A Minibinder Against an Asp23/Gls24 Family Protein, One Step at a Time

The target is an Asp23/Gls24 family envelope stress response protein from Ruania; the sequence shown may be one domain of it.

Target sequence: MEMRPEELEPPSDLLARAAGELRQLTDDGWVRAERGVLDRVARALRAAPQVRGRHDGGTFLLAGTVLSARVAAEVDRVPGARAFSVHVSTDDGDWLDGVTVALSVAYGTQISAVSAEARRVAAATATAALGVRVTTDQVVVDVVVEDVHLEDGPAE

Starting binder, a minibinder of 86 residues: SNKEEAKVIYKYIEKLLKEYFSKDEAKSFSIIAKSFLKVLEKDKITDKTIKKLDKIMEKVKELTNERTTRFLRKLLEMLIEYFRNR

The predicted pose of the binder on its target:
């Protein structure tokens, strides 16, 4: 990330430097990485359901990727929590069926309190985005502990 | 909107690139992917849009090897198809 705010380089210079740096990839690492990235991008683009919302003039469809990102952003604002992933599901009419938040929490955090707040925030965010009521009953929070390798805790 | 959706897709692609490539490689690929998505974030894909993307790919082809160009072309084609079908 080397873009400077006060003066942007011409797009061609930035592109040229980026492309030049990529010449050095090895063949073995390449095959694995290319397949991995392309397969997962393709899957994500196909699996993003549209979600139906309501406004004063009728209904609309919101990309599931956008809804998930908005929920993740607001959950990330909850002290002690980060959204590891957010997935949305829909029924046959494209209405929201549920939101699943995989929540990463810091060690020593009151997990039940942080989870309850994340659930409330996710429901409120989805309600605002879709213009239909989304209750906390429609939100599942799964706590993921893998980011809790504390450097300053009991290891002292 | 296309801008918000392009931002979300870019962040996901950036995450994947960091998983599969070194830090320097992922940074370089991310710059190029961001260039694609800046062009694709417009409300409608036109012949002008495709011409801009072709210019980006011609520059990539001039500056790097065939396998990198092929990977980026495949990625770009998936993104074009996605934004056309919205």
């Amino acid at each position: 990330m080397e873009m400077r705010p006060e003066e942007l380089e011409p797009p061609s210079d930035l592109l040229a430097r980026a492309a030049g740096e990529l010449r050095q990839l090895t063949d073995d690492g390449w095959v694995r990485a290319e397949r991995g990235v392309l397969d997962r991008v393709a899957r994500a683009l196909r699996a993003a359901p549209q979600v139906r919302g309501r406004h004063d003039g009728g209904t609309f469809l919101l990309a599931g990727t956008v809804l998930s990102a908005r929920v993740a952003a607001e959950v990330d604002r909850v002290p002690g929590a980060r959204a590891f992933s957010v997935h949305v599901s829909t029924d046959d009419g494209d209405w929201l069926d549920g939101v699943t938040v995989a929540l990463s929490v810091a060690y020593g955090t009151q997990i039940s309190a942080v989870s309850a707040e994340a659930r409330r925030v996710a429901a409120a965010t989805a309600t605002a985005a879709l213009g239909v009521r989304v209750t906390t009953d429609q939100v599942v929070v799964d706590v993921v502990v893998e980011d809790v390798h504390l450097e300053d805790g009991p290891a002292e | 909107s296309n801008k918000e959706e392009a931002k979300v897709i870019y962040k996901y692609i950036e995450k994947l690139l960091k998983e599969y490539f070194s830090k320097d490689e992922a940074k370089s690929f991310s710059i190029i992917a961001k260039s694609f998505l800046k062009v694709l974030e417009k409300d409608k894909i036109t012949d002008k849009t495709i011409k801009k993307l072709d210019k980006i790919m011609e520059k990539v082809k001039e500056l790097t090897n065939e396998r990198t160009t092929r990977f980026l072309r495949k990625l770009l084609e998936m993104l074009i198809e996605y934004f056309r079908n919205r």

Every structure here, and every verdict of stronger or weaker binding, was computed from a modelled interface and not measured.

Step 1. Two replacements, F21Y and F29W, went into the starting binder, which was the best design so far. Phe21, in the loop after helix 1, lay against the target's Trp30 and Ala33. Phe29, in helix 2, touched the target's Leu22, Leu25 and Trp30. The outcome of F21Y with F29W for engagement of the target was predicted to be no change, so the starting binder was kept. Tyr21 held the same two neighbors, while Trp29 kept only Leu22. Both replacements preserved an aromatic ring, which may be why the pair was tolerated.

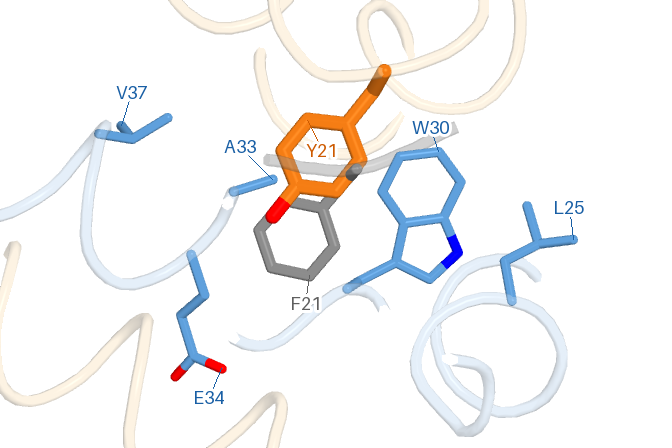
Close-up of F21Y, with the old side chain in gray, the new one in orange, and target residues including Trp30 and Ala33 in blue. Here and below, any dashes link polar atoms that lie close in one sampled model; the text follows the consensus of the predictions, so the two can differ.

Step 2. The replacements were E5W and Y20S, both in helix 1. Glu5 rested against the target's Val66. Tyr20 covered a wider patch made of the target's Ala33, Gly36, Val37 and Arg40. Re: E5W and Y20S on this binder, the prediction was that it binds the target far more loosely, and neither was carried forward. The variant had no dependable modelled placement, so its new contacts cannot be read. One plausible factor is that serine is too small to cover the patch tyrosine had filled, but the two replacements were not separated.

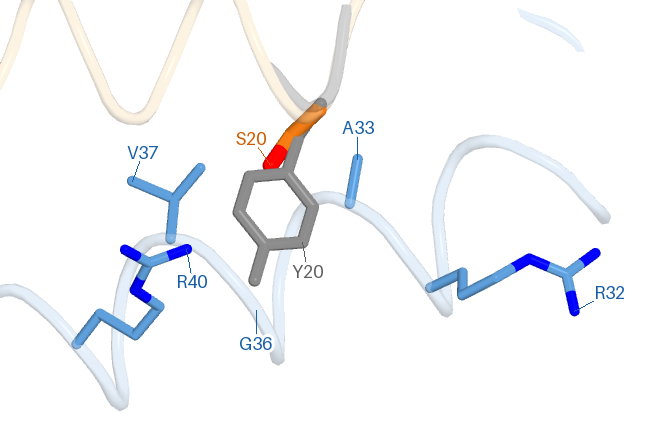
Close-up of Y20S, with the variant laid onto the earlier design's pose, near the target's Ala33, Gly36, Val37 and Arg40.

Step 3. E4D and V8E came next, near the start of helix 1. Glu4 touched the target's Val66 and formed a salt bridge with its Arg70. Val8 sat against the target's Thr65 and Ala69. The variant's affinity for the target was predicted to be maintained, and the best design so far stayed in place. Asp4 lost the salt bridge and only grazed Val66, while Glu8 now leaned on Val66. Elsewhere, the side chain of the binder's Lys15 gained a hydrogen bond to the target's Ala83 backbone, and Tyr20 gained one to Arg40. These gains may have offset the loss.

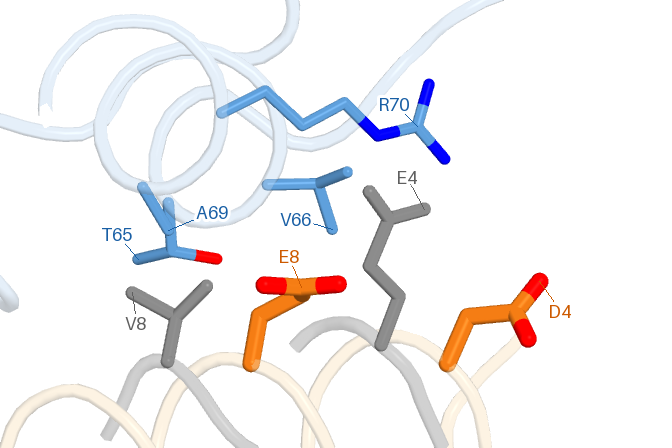
Close-up of V8E and E4D, beside the target's Thr65, Val66, Ala69 and Arg70.

Step 4. This step paired L16M in helix 1 with K59T in helix 3. Leu16 touched the target's Arg40, and Lys59 lay along the target's Leu15 and Ala16. Given L16M and K59T, the model would expect binding that is unaltered, so neither was adopted. Met16 reached both Val37 and Arg40 of the target, and Thr59 kept Leu15 but not Ala16. Methionine, like leucine, is nonpolar and of similar size, which may explain the tolerance at position 16.

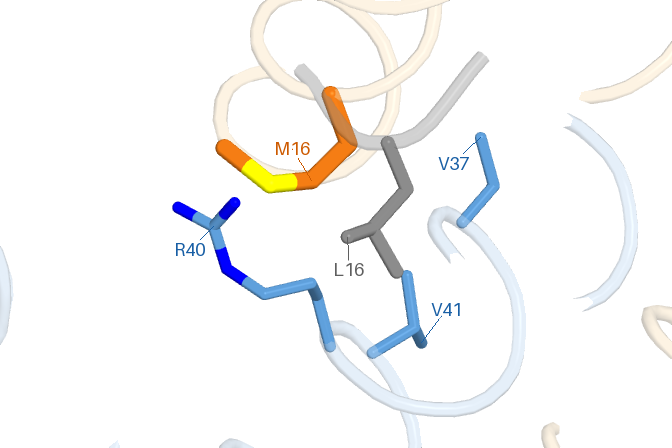
Close-up of L16M, beside the target's Val37, Arg40 and Val41.

Step 5. I13D in helix 1 was combined with L75V in helix 4. Ile13 made only marginal contact with the target's Val41, whereas Leu75 sat squarely against that same valine. The outcome of I13D with L75V for engagement of the target was predicted to be a loss, and the best design so far was unchanged. Asp13 remained at the margin of Val41, and Val75 gave up Val41 for a faint touch on Leu38. Valine is shorter than leucine, which may have cost contact here, though the charge brought in at position 13 could also have contributed.

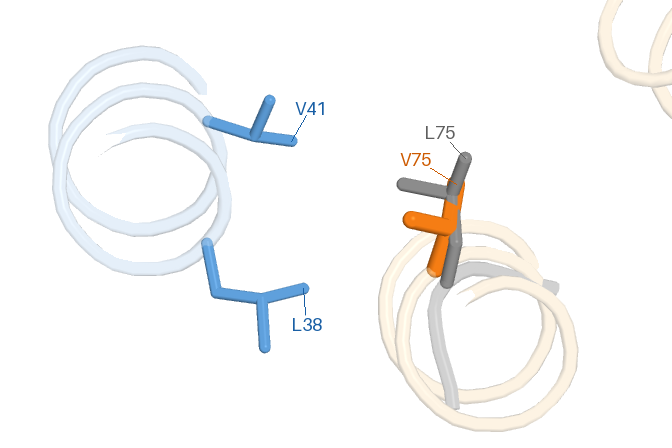
Close-up of L75V, beside the target's Leu38 and Val41.

Step 6. E4T and I9R again changed helix 1. Glu4 contributed its salt bridge to the target's Arg70 and its contact with Val66, and Ile9 sat against the target's Leu45. Re: E4T and I9R on this binder, the prediction was that it binds the target far more loosely, so both were dropped. No reliable placement was found for the variant, leaving its contacts unknown. A likely contributor is arginine's positive charge where a nonpolar side chain had met Leu45.

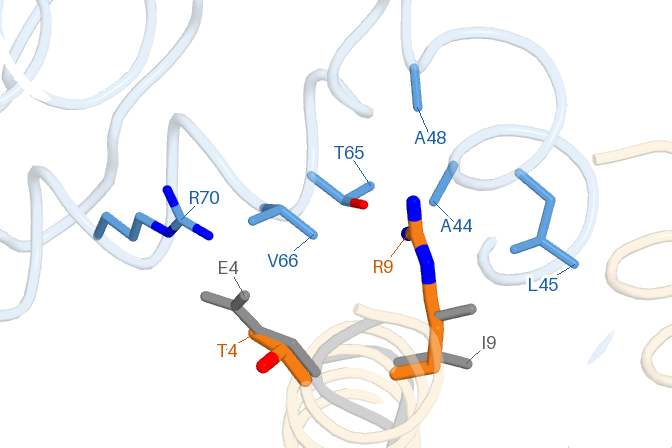
Close-up of I9R and E4T, with the variant laid onto the earlier design's pose, near the target's Leu45, Val66 and Arg70.

Step 7. Y20E in helix 1 was joined by L75F in helix 4. Tyr20 still covered the target's Ala33, Gly36, Val37 and Arg40, and Leu75 still met Val41. The variant's affinity for the target was predicted to have increased, and with both replacements it became the best design so far. Glu20 formed a salt bridge with the target's Arg40, touched Gly36, and made a hydrogen bond from its backbone to Arg32. Phe75 met Leu38 instead of Val41. The new pairing of opposite charges at Arg40 may have helped, but the step does not show which replacement mattered.

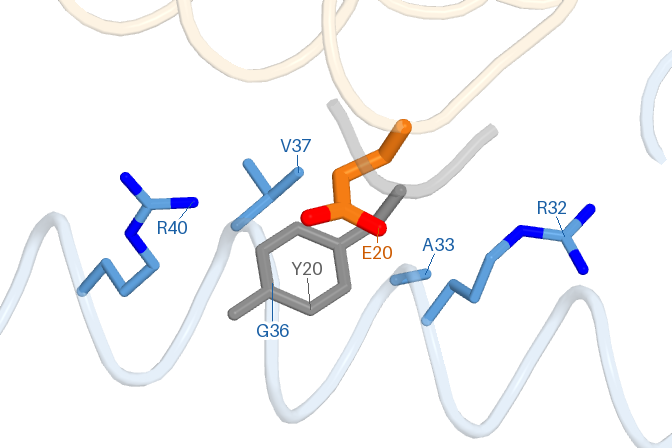
Close-up of Y20E, beside the target's Arg32, Gly36, Val37 and Arg40.

Step 8. E25F and S35F both fell in helix 2. Glu25 touched the target's Leu25, and Ser35 only brushed the target's Leu15. Given E25F and S35F, the model would expect binding that is greatly diminished, so the design from step 7 was retained. Yet the contacts grew: Phe25 met Leu22, Leu25 and Ala33, and Phe35 met Pro11, Leu14 and Leu15. Contacts do not explain this result. It may be that two bulky rings were hard to accommodate, since the binder's Phe29 lost its contact with Leu22.

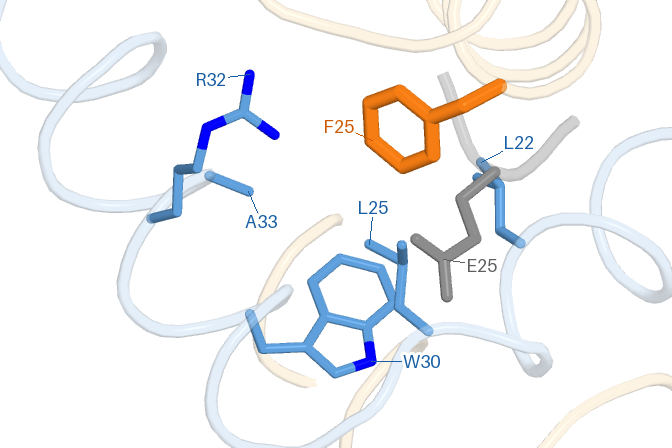
Close-up of E25F, beside the target's Leu22, Leu25 and Ala33.

Step 9. Four replacements arrived together: E5D in helix 1, E25A and S28A in helix 2, and I56R in helix 3. Glu5 touched the target's Ala63 and Val66, and Glu25 touched Leu25. Ser28 lay on Ala18 and Leu22 with a hydrogen bond to Glu21, while Ile56 only skimmed Leu15. The outcome of this set for engagement of the target was predicted to be a large loss, and none was kept. The binder shifted on the target. Asp5 gained a salt bridge with Arg70 and Arg56 one with the target's Glu9, but Ala28 lost the hydrogen bond and Ala25 merely grazed Leu22. Alanine cannot replace the serine's polar group, one possible cost among several.

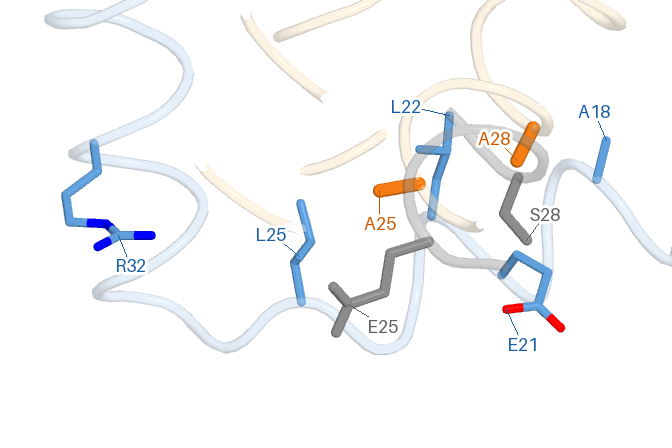
Close-up of S28A and E25A, beside the target's Ala18, Glu21, Leu22 and Leu25.

Step 10. The replacements were Y12L in helix 1, L63Y in helix 3, and T68A and M78V in helix 4. Tyr12 touched the target's Val41 and Ala44, Leu63 touched Ala16, Thr68 touched Trp30, and Met78 spanned Leu38, Val41 and Ala42. Re: these four on this binder, the prediction was that it binds the target more tightly, and all four were carried forward in a new best design so far. Tyr63 kept Ala16 and added a backbone hydrogen bond to the target's Arg23, and Ala68 kept Trp30. Leu12 and Val78 made fewer contacts than before, and Glu20 lost its salt bridge with Arg40. The contacts do not clearly explain the gain, and no single replacement can be credited.

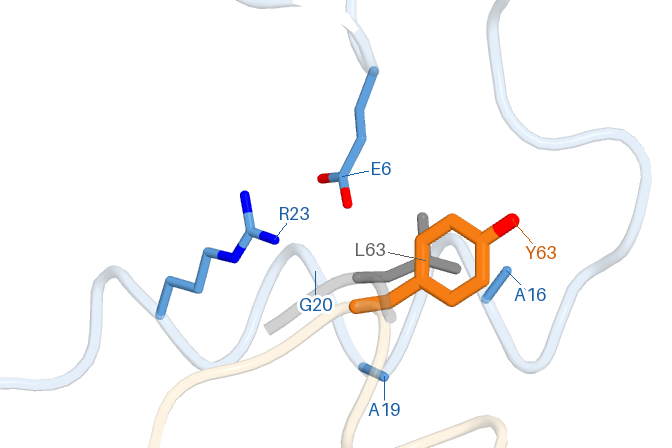
Close-up of L63Y, beside the target's Ala16, Ala19 and Arg23.

Step 11. K15L in helix 1 was paired with I32M in helix 2. Lys15 was only loosely near the target's Phe84, while Ile32 was set against Leu15, Ala18 and Ala19. The variant's affinity for the target was predicted to have decreased greatly, so the step 10 design stood. The modelled placement was not dependable, and the contacts therefore offer no explanation. Methionine is nonpolar like isoleucine but more flexible, which may suit this spot less well; the lost lysine charge is an equally open possibility.

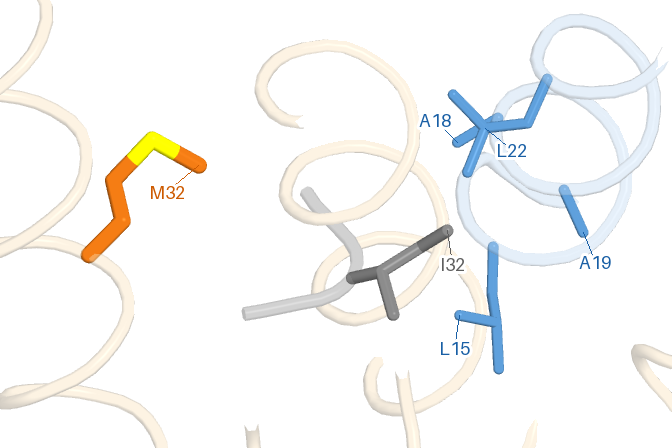
Close-up of I32M, with the variant laid onto the earlier design's pose, near the target's Leu15, Ala18 and Ala19.

Step 12. L16M and L17V changed helix 1, S28I changed helix 2, and T64Y changed the loop before helix 4. Leu16 touched the target's Val37 and Arg40, and Leu17 touched Val37. Ser28 met Ala18 and Leu22 and hydrogen-bonded to Glu21, and Thr64 lay on Ala19 with its side chain hydrogen-bonded to that residue's backbone. Given this set, the model would expect binding that is greatly diminished, and nothing was carried forward. The binder shifted. Ile28 and Tyr64 each touched more target residues than before, but both lost their hydrogen bonds. That loss of polar contact may have mattered, though four changes were mixed.

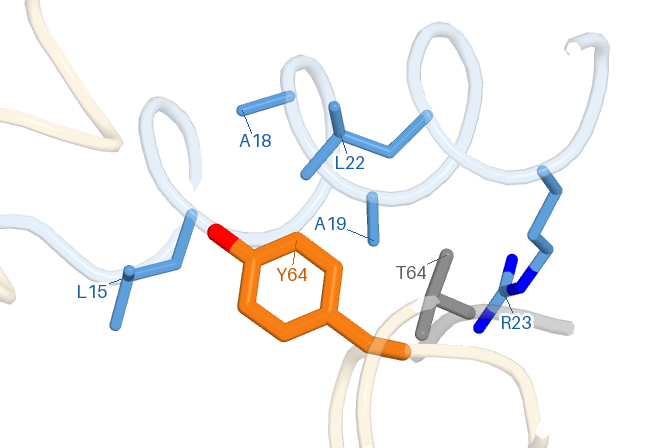
Close-up of T64Y, beside the target's Leu15, Ala19 and Leu22.

Step 13. E5Q in helix 1 was tried with L72I, K74A and F75Y in helix 4. Glu5 touched the target's Ala63, and Leu72 only skimmed Leu22. Lys74 formed a salt bridge with Glu34 and lay on Leu38, and Phe75 met Leu38 and Val41. The outcome of the four for engagement of the target was predicted to be a large loss, leaving the best design so far unchanged. The binder shifted again: Ala74 barely reached Leu38, Tyr75 lost Val41, and Gln5 made only light contact. Removing the lysine's charge ended its pairing with Glu34, a reasonable but unproven part of the cause.

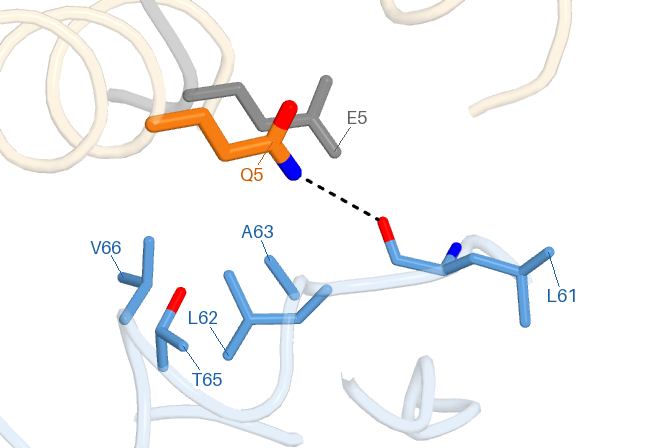
Close-up of E5Q, beside the target's Ala63, Thr65 and Val66.

Step 14. V8A and E20L were both in helix 1. Val8 touched the target's Thr65, Val66 and Ala69. Glu20 touched Gly36 and made a backbone hydrogen bond to Arg32, its earlier salt bridge with Arg40 having gone in step 10. Re: V8A and E20L on this binder, the prediction was that it binds the target far more tightly, and both entered a new best design so far. Ala8 kept only Val66, while Leu20 held exactly the contacts of Glu20. The contacts do not account for so large a gain. Perhaps a nonpolar side chain suited position 20 better than a charge that no longer had a partner.

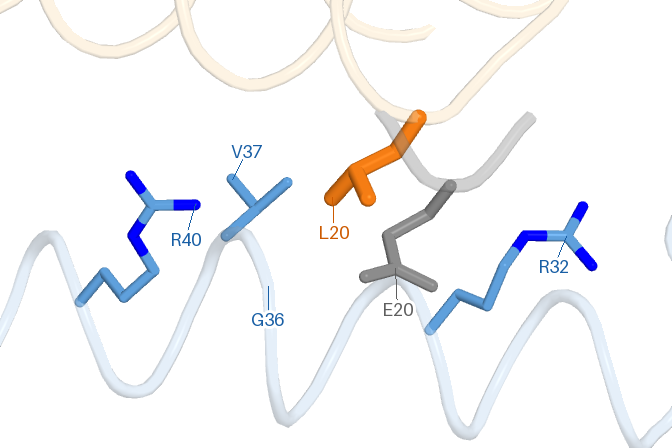
Close-up of E20L, beside the target's Arg32, Gly36, Val37 and Arg40.

Step 15. F29T and I32L in helix 2 were combined with Y63F in helix 3 and Y82L in helix 4. Phe29 met the target's Leu22, Leu25 and Trp30, and Ile32 met Leu15, Ala18 and Ala19. Tyr63 touched Pro11 and Ala16 and kept its backbone hydrogen bond to Arg23. Tyr82 touched Leu45 and Thr65 and hydrogen-bonded to Thr65. The variant's affinity for the target was predicted to have decreased greatly, and all four were set aside. With no trustworthy placement, the new contacts are unknown. Threonine lacks the aromatic ring that had met Trp30, a likely contributor among the four.

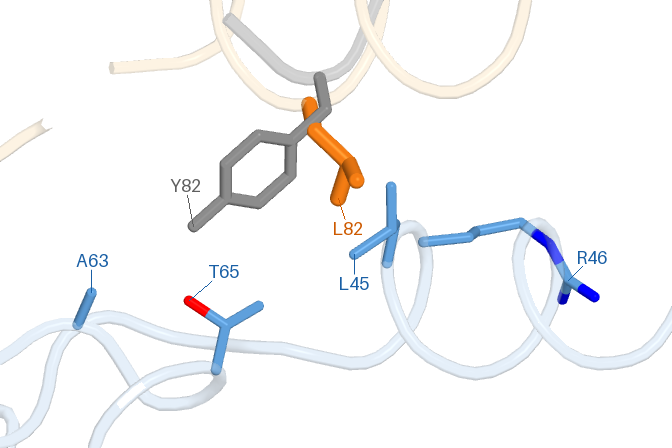
Close-up of Y82L, with the variant laid onto the earlier design's pose, near the target's Leu45 and Thr65.

Step 16. E4I, E5V and K15N in helix 1 were joined by A68V in helix 4. Glu4 held its salt bridge with the target's Arg70, and Glu5 touched Ala63. Lys15 paired with Asp76 and hydrogen-bonded through its side chain to the Ala83 backbone, while Ala68 touched Trp30. Given these four, the model would expect binding that is greatly diminished, so the step 14 design remained the best. Ile4 only grazed Ala69 and Arg70, Val5 had no lasting contact, and Asn15 merely brushed Ser85. Val68 gained Leu22 and Arg23. The loss of charged partners for Arg70 and Asp76 may outweigh that gain.

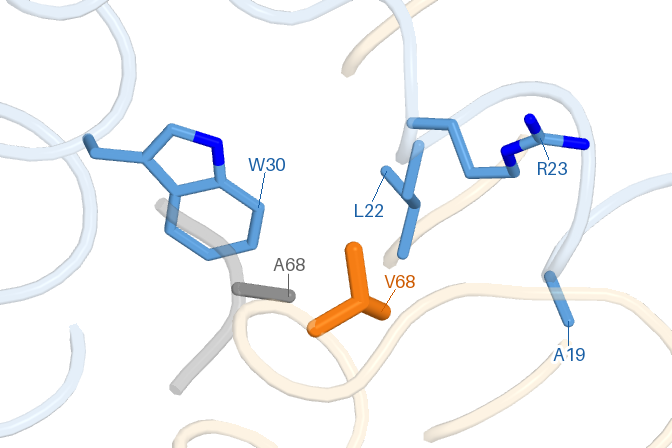
Close-up of A68V, beside the target's Leu22, Arg23 and Trp30.

The overall best was therefore the design from step 14, predicted to bind far better than the starting binder. It carries V8A, Y12L, Y20L, L63Y, T68A, L75F and M78V.

Final binder: SNKEEAKAIYKLIEKLLKELFSKDEAKSFSIIAKSFLKVLEKDKITDKTIKKLDKIMEKVKEYTNERATRFLRKFLEVLIEYFRNR

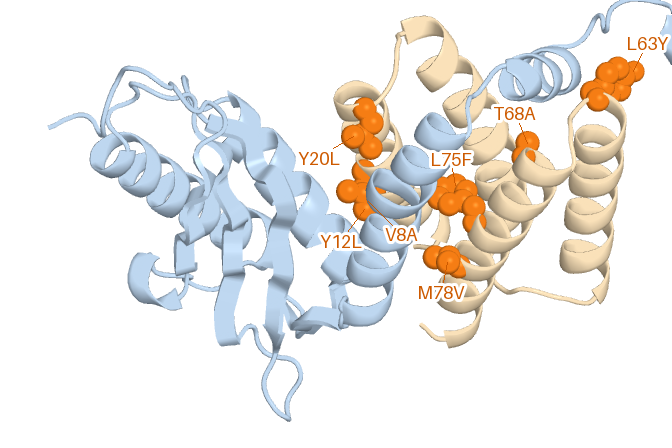
The whole final complex, with the target in pale blue, the binder in pale orange, and the side chains that differ from the start as orange spheres.

What this target wants, as far as the predictions favor anything, is a broad nonpolar surface framed by a few well-placed charges. In helix 2, binder positions 29, 31 and 32 face the target's Leu14, Leu15, Ala18, Leu22 and Trp30. An aromatic side chain is favored at 29 and isoleucine at 32, where methionine and leucine each appeared only in much weaker combinations. Ser28 is best left alone, since alanine and isoleucine both came with large losses. In helix 4, Phe71 and Phe75 serve the target's Leu38 and its surroundings, and small Ala68 fits beside Trp30.

Helix 1 needs a nonpolar residue at position 9, facing Leu45, and leucine is the favored choice at position 20. Around these, Glu4, Lys15 and Glu19 answer the target's Arg70, Asp76 and Arg40. Glu4 is not strictly required, since aspartate was tolerated alongside V8E even without the salt bridge.

The predictions advise against putting a charge where the binder meets Leu45, stripping charges that have partners, and adding bulk merely to gain contacts, because several variants with more contacts were predicted to bind worse. Most replacements were tested in groups, so these lessons are leads to test singly, not settled rules.